Antibody Fv design against a Clostridium DUF3888 domain-containing protein

Target sequence: MMLLRPTIQQGVDDYYKRYFTETPGVGSGPVEILDIRKDSNGGYDITVNVLPYYGPHNSVGKDQMLLYVTENSTEIKSFQHLESYEIYGSYQDYIIQWPPS

Starting Fv (heavy chain HC and light chain LC, each numbered sequentially): VH: QVQLVQSGGEVKKPGASVKVSCKASGYISDRTYLSWVRQAPGQGLEWMGWIILKRGVANYEQKFQGRVTMTTDTSTGTAYMELRSLTSDDTAVYYCARRAYDEYIDELIGVLDVWGQGTTVTVSS VL: DIQLTQSPDSLAVSLGERATINCKSSQSLYNSNEQINELAWYQQKPGQPPKLLIYWASTRQSGVPDRFSGSGSGTDFTLTISSLQAEDVAVYYCQQLLLFPRTFGGGTKVDIK

All structures and effects described here are computational predictions, assessed at the binding interface rather than measured.

1. HC p.Ile52Val/p.Gly110Ser is predicted to be tolerated, with no net gain, so the starting design remains the incumbent. The shorter HC Val52 only grazes target Thr21, which isoleucine rested against. HC Ser110 lies against target Ser90 and hydrogen-bonds to Asp93, residues that glycine hardly reached. The loss and the gain may cancel.

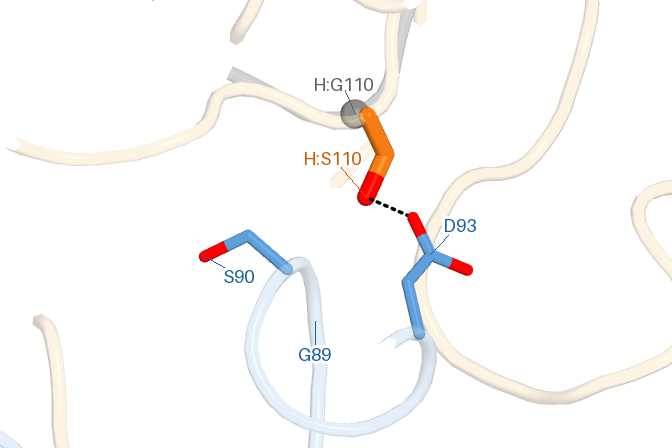
HC p.Gly110Ser beside target Gly89, Ser90 and Asp93, with the old side chain gray, the new one orange and target residues blue. Only one of the repeated predictions is pictured each time, with dashes for its possible hydrogen bonds; the text counts only contacts that most of the models share.

2. HC p.Tyr101Arg with LC p.Phe100Arg is predicted to be advantageous and becomes the incumbent. LC Phe100 lay against target Gln92 and Asp93; arginine keeps the Gln92 contact and adds a backbone hydrogen bond to it. HC position 101 has no lasting contact before or after. Added positive charge may suit this acidic target, but neither change can be credited alone.

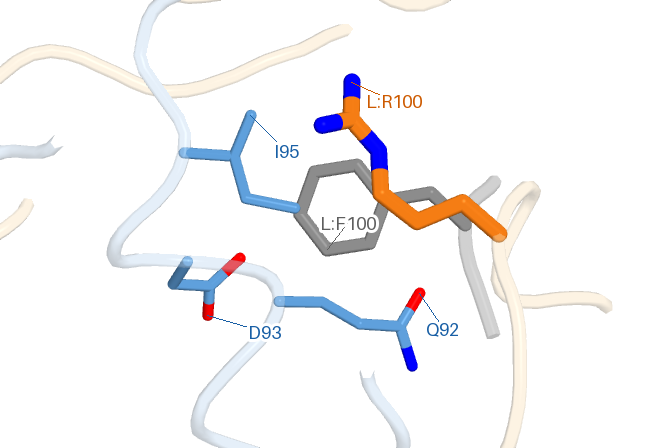
LC p.Phe100Arg with target Gln92, Asp93 and Ile95.

3. The prediction for HC p.Leu108Ile/p.Gly110Ser is advantageous, and both changes are carried forward. HC Leu108 touched target Tyr94 and hydrogen-bonded through its backbone to Ser90. Isoleucine gives up that bond but nestles against Ser90, Tyr91 and Tyr94. HC Ser110 adds hydrogen bonds to target Ser90 and Asp93, where glycine had none. A branched hydrocarbon beside a small hydroxyl plausibly matches this helix, which presents both aromatic and polar groups.

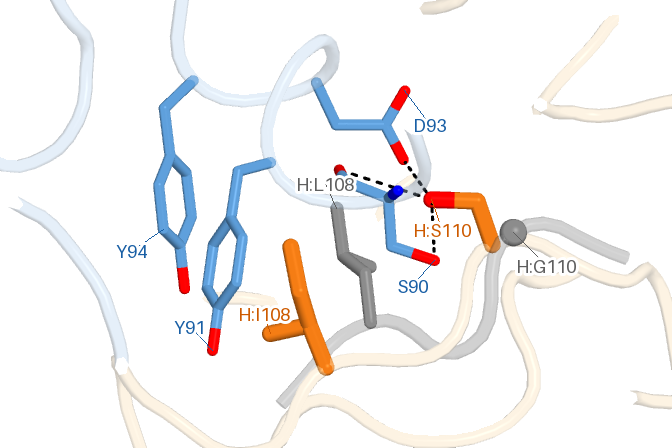
HC p.Leu108Ile/p.Gly110Ser with target Ser90, Tyr91, Asp93 and Tyr94.

4. HC p.Asp106Glu/p.Ile108Asn is predicted to be damaging. HC Asp106 hydrogen-bonded to the backbone of target Gly55 and, through its own backbone, to Tyr91; the longer glutamate holds neither. HC Asn108 keeps the contact with target Tyr91 and forms a backbone bond to Ser90, but loses Tyr94. Extra length at one position and polarity at the other probably spoil the fit.

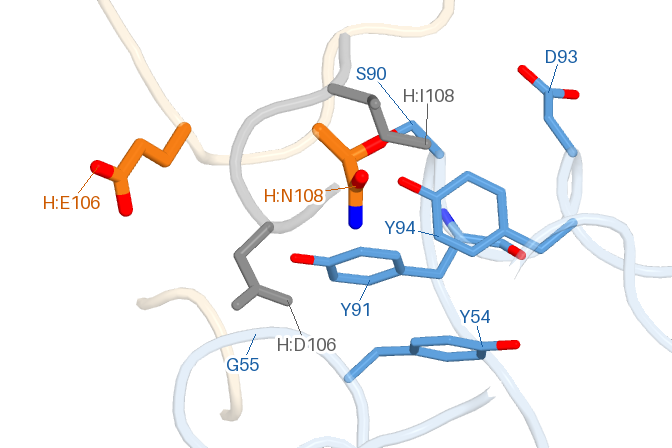
HC p.Asp106Glu/p.Ile108Asn with target Gly55, Ser90, Tyr91 and Tyr94.

5. HC p.Arg55Lys with LC p.Leu98Gly is predicted to be severely damaging. HC Arg55 lay along target Thr21 and hydrogen-bonded to its backbone, whereas lysine only brushes it despite carrying the same charge. LC Gly98 preserves the backbone bond to target Gly89 but has no side chain to set against Tyr88. Either loss could contribute.

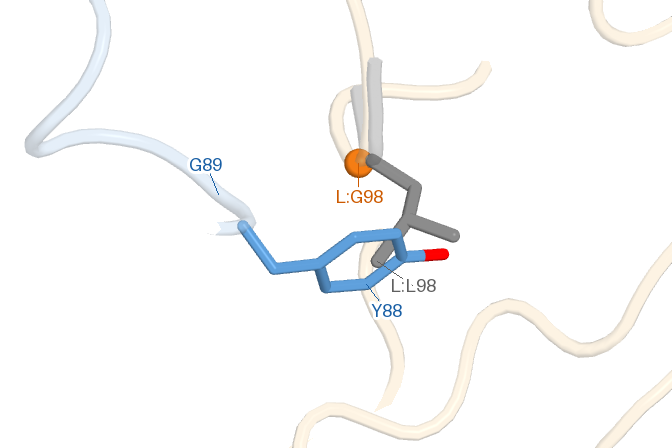
LC p.Leu98Gly with target Tyr88 and Gly89.

6. For HC p.Arg55Pro with LC p.Leu98Val, the predicted effect is severely damaging. The complex cannot be modelled reliably, so there are no new contacts to compare with the old ones at target Thr21, Tyr88 and Gly89. Proline lacks arginine's hydrogen-bond donors, and valine is shorter than leucine, but these are only possible explanations.

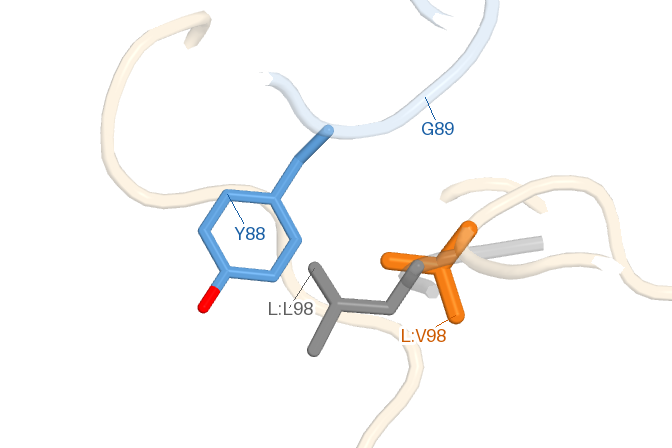
LC p.Leu98Val with target Tyr88 and Gly89.

7. HC p.Ile105Asp/p.Ile108Leu is predicted to be damaging. HC Ile105 sat against target Glu22, Tyr54 and Tyr94, with a backbone bond to Tyr94. Aspartate loses all of this, as might be expected of a carboxylate among aromatic rings and another acid. HC Leu108 keeps target Tyr94 and regains its backbone bond to Ser90, but leaves Tyr91. HC Ser110 also loses its bond to target Asp93.

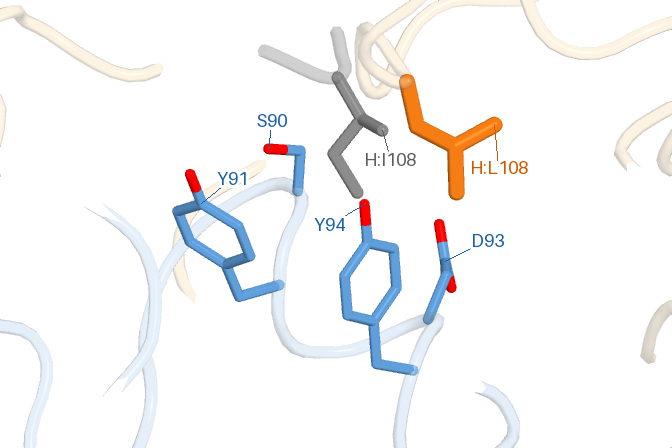
HC p.Ile108Leu with target Ser90, Tyr91, Asp93 and Tyr94.

8. In this step, HC p.Arg99Glu/p.Asp106Gly is predicted to be severely damaging. HC Arg99 formed a salt bridge with target Asp93, and glutamate puts a negative charge beside that same carboxylate. HC Gly106 gives up the aspartate's links to target Gly55 and Tyr91. Repulsion and a looser HC CDR3 loop are both plausible causes.

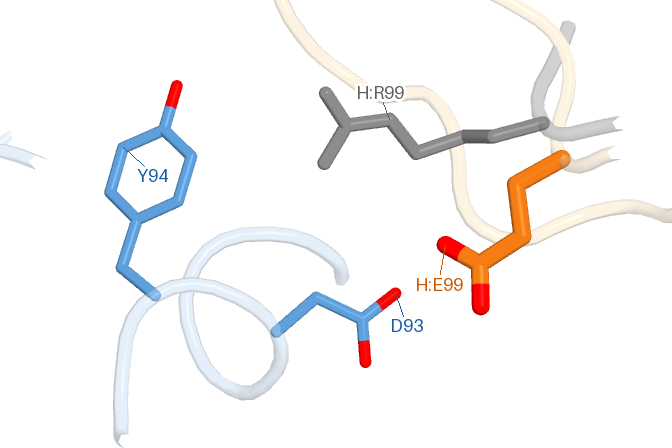
HC p.Arg99Glu with target Asp93 and Tyr94.

9. HC p.Tyr33Asn with LC p.Leu98Gly is predicted to be damaging. HC Tyr33 bridged target Thr21 and Asp93, hydrogen-bonding to each; the smaller asparagine bonds to Glu22 instead. LC Gly98 loses target Tyr88 and Gly89 and only skims Ser90. The Fv shifts, bringing HC Arg31 to target Asp13 and Thr23 while HC Val57 and Asn59 leave Ile95 and Ile96. The replaced side chains may have helped fix its orientation.

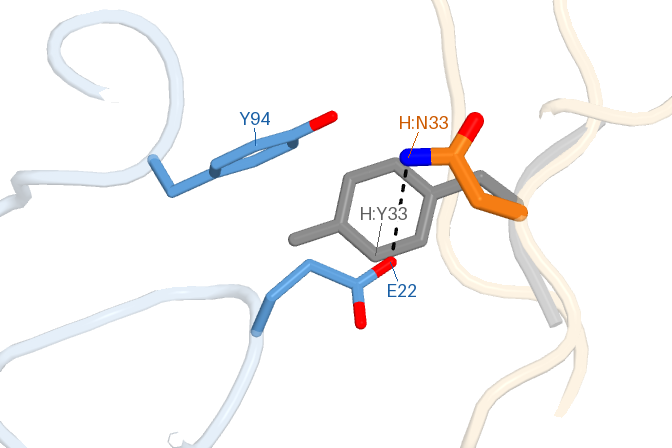
HC p.Tyr33Asn with target Glu22 and Tyr94, the old binder overlaid on the new pose.

10. With HC p.Tyr33Leu/p.Arg55Pro, the prediction is severely damaging. HC Leu33 still touches target Asp93 but has no hydroxyl to sustain the tyrosine's hydrogen bonding. HC Pro55 drops the arginine's hold on target Thr21. Both changes remove polar links to Thr21, which suggests that hydrocarbon alone serves this edge of the site poorly.

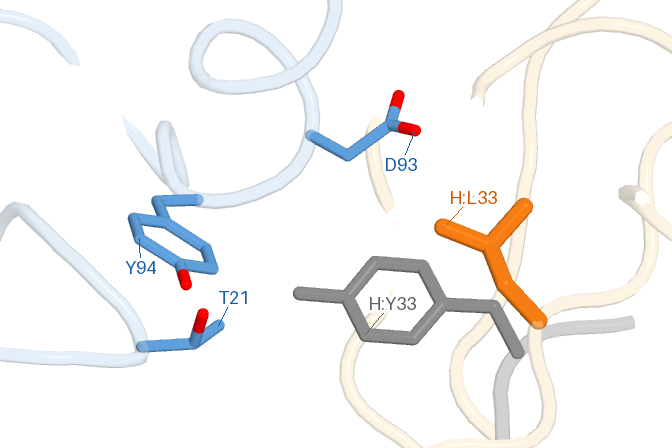
HC p.Tyr33Leu with target Thr21, Asp93 and Tyr94.

11. HC p.Ile108His with LC p.Tyr30Phe is predicted to be damaging. HC His108 makes a backbone bond to target Ser90 but loses isoleucine's close fit against Ser90, Tyr91 and Tyr94. LC position 30 stays clear of the target with either ring. The polar imidazole is therefore the likelier cause, though it is not tested alone.

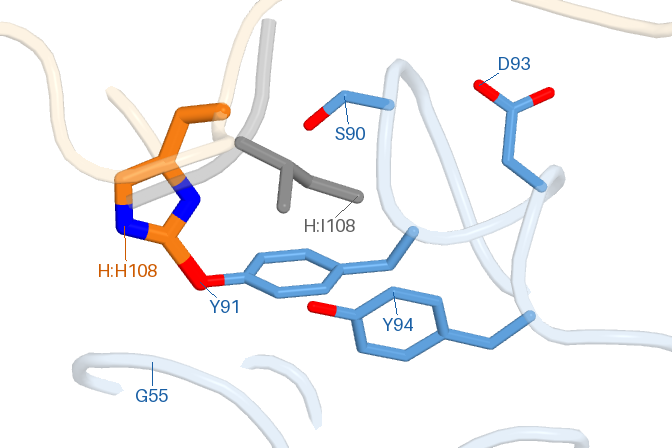
HC p.Ile108His with target Ser90, Tyr91 and Tyr94.

12. The pair LC p.Arg100His/p.Arg102His is predicted to be severely damaging. LC Arg102 formed a salt bridge with target Asp93 and a hydrogen bond to the Gly89 backbone; the shorter, mostly uncharged histidine makes neither. LC His100 keeps the contact with target Gln92 and even gains hydrogen bonds to Gln92 and Asp93. These apparently cannot replace the lost charge and reach.

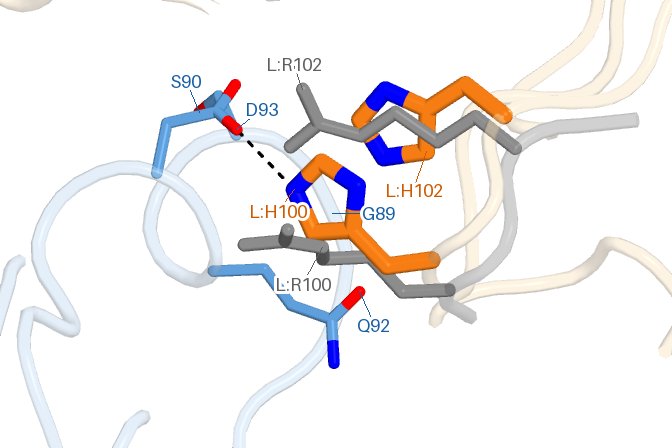
LC p.Arg100His/p.Arg102His with target Gly89, Ser90, Gln92 and Asp93.

13. HC p.Glu107Asp with LC p.Leu98Gln is predicted to be advantageous, giving a new incumbent. LC Gln98 retains leucine's contact with target Tyr88 and backbone bond to Gly89, and adds a backbone bond to Gln92. Nearby, LC Asn31 and Leu97 gain bonds to the target backbone at Tyr88 and Gly89, although some bonds elsewhere lapse. HC position 107 only grazes target Tyr91 with either acid. The gain may come from better seating of the LC loops, but the changes are not separated.

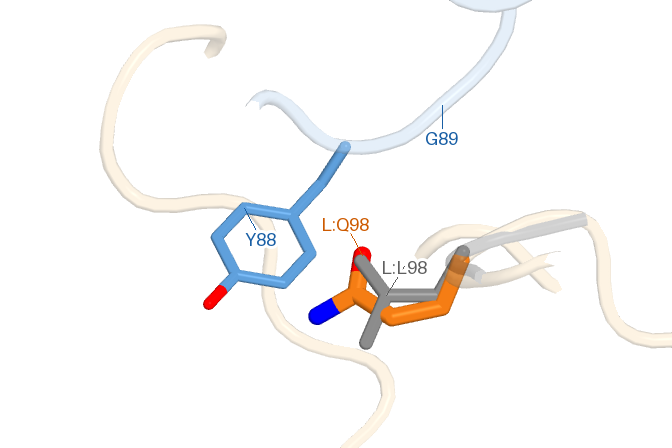
LC p.Leu98Gln with target Tyr88 and Gly89.

14. Reverting to the starting residues with HC p.Ile108Leu and LC p.Gln98Leu is predicted to be damaging. HC Leu108 here touches the same target residues as isoleucine, so its contacts explain little. LC Leu98 keeps target Tyr88 and Gly89 but loses the bond to Gln92, and the bonds newly made by LC Asn31 and Leu97 disappear. This is consistent with glutamine supporting that network.

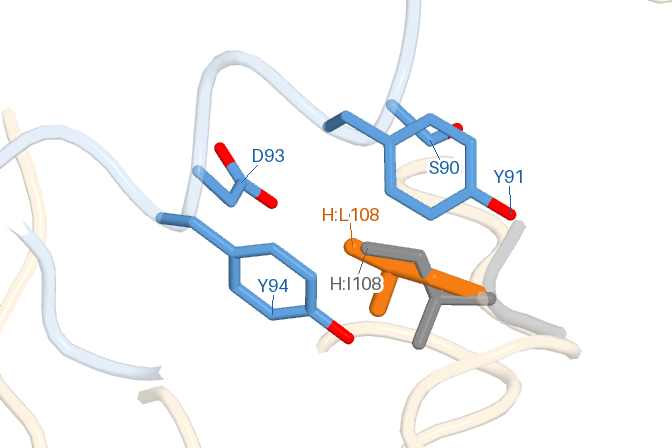
HC p.Ile108Leu with target Ser90, Tyr91, Asp93 and Tyr94.

15. HC p.Ile105Ser with LC p.Asn33Gln is also predicted to be damaging. HC Ser105 loses isoleucine's contacts with target Glu22 and Tyr94, and neighbouring HC Asp106 lets go of target Gly55. LC Gln33 merely trades target His57 for Asn58. As in step 7, a small polar residue at HC 105 disengages, suggesting that hydrophobic bulk anchors this loop.

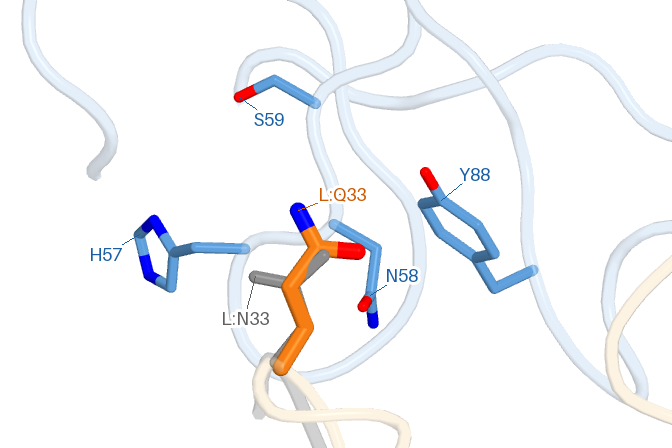
LC p.Asn33Gln with target His57, Asn58, Ser59 and Tyr88.

16. HC p.Arg99Ile with LC p.Gln98Phe is predicted to be tolerated, with no net change, and the incumbent stays. HC Ile99 gives up the salt bridge to target Asp93, while HC Trp50 gains a hydrogen bond there and HC Arg101 pairs with target Glu22. LC Phe98 keeps target Tyr88 and Gly89 but not the bond to Gln92. The HC Arg99 bridge thus seems replaceable, which suggests that step 8 suffered more from repulsion or from losing HC Asp106.

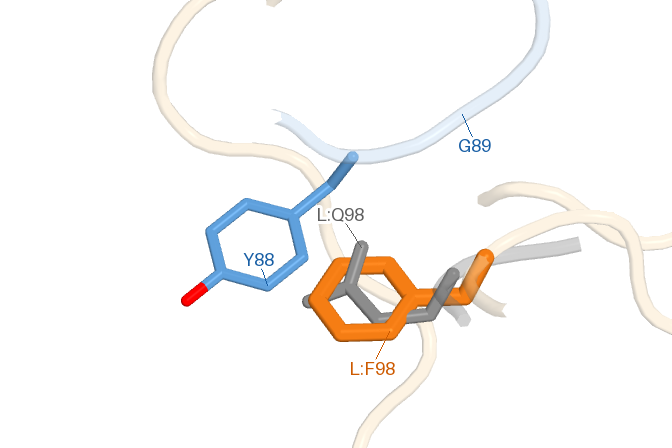
LC p.Gln98Phe with target Tyr88 and Gly89.

The best design is the incumbent from step 13, carrying HC p.Tyr101Arg/p.Glu107Asp/p.Leu108Ile/p.Gly110Ser and LC p.Leu98Gln/p.Phe100Arg. It is predicted to be a large improvement on the start, with moderate confidence in the modelled interface.

Final sequence: VH: QVQLVQSGGEVKKPGASVKVSCKASGYISDRTYLSWVRQAPGQGLEWMGWIILKRGVANYEQKFQGRVTMTTDTSTGTAYMELRSLTSDDTAVYYCARRARDEYIDDIISVLDVWGQGTTVTVSS VL: DIQLTQSPDSLAVSLGERATINCKSSQSLYNSNEQINELAWYQQKPGQPPKLLIYWASTRQSGVPDRFSGSGSGTDFTLTISSLQAEDVAVYYCQQLQLRPRTFGGGTKVDIK

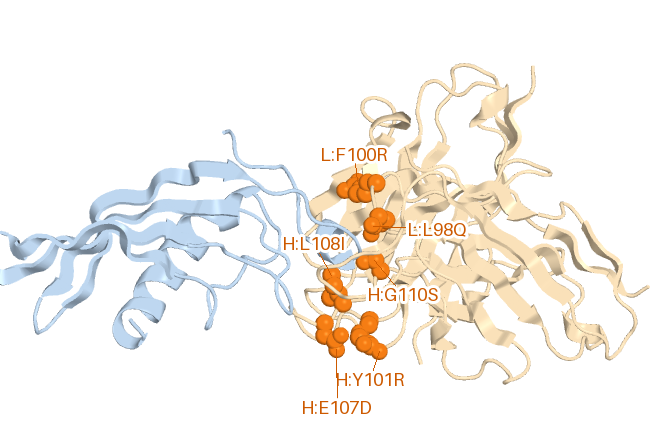
The whole final complex, with the target pale blue, the binder pale orange and side chains that differ from the start as orange spheres.

The predictions favor a binder centred on target Tyr88 to Tyr94, though paired changes make each preference an inference. Target Asp93 is best met by positive charge and hydrogen-bond donors, from LC Arg102, HC Ser110 and the more replaceable HC Arg99. Target Tyr91 and Tyr94 favor branched hydrophobic side chains, here HC Ile108 and Ile105, with the short HC Asp106 reaching the backbone of target Gly55.

At the edges, target Thr21 favors the long hydrogen-bonding side chains of HC Tyr33 and Arg55. Target Tyr88 wants a sizeable neighbour at LC 98, where glutamine features in the best design and phenylalanine is tolerated. Target Gln92 is well served by LC Arg100.

The predictions argue against an acid beside target Asp93, histidines in place of the LC arginines, polar residues at HC 105 or 108, glycine or valine at LC 98, and replacing HC Tyr33, Arg55 or Asp106, even with a residue of the same charge.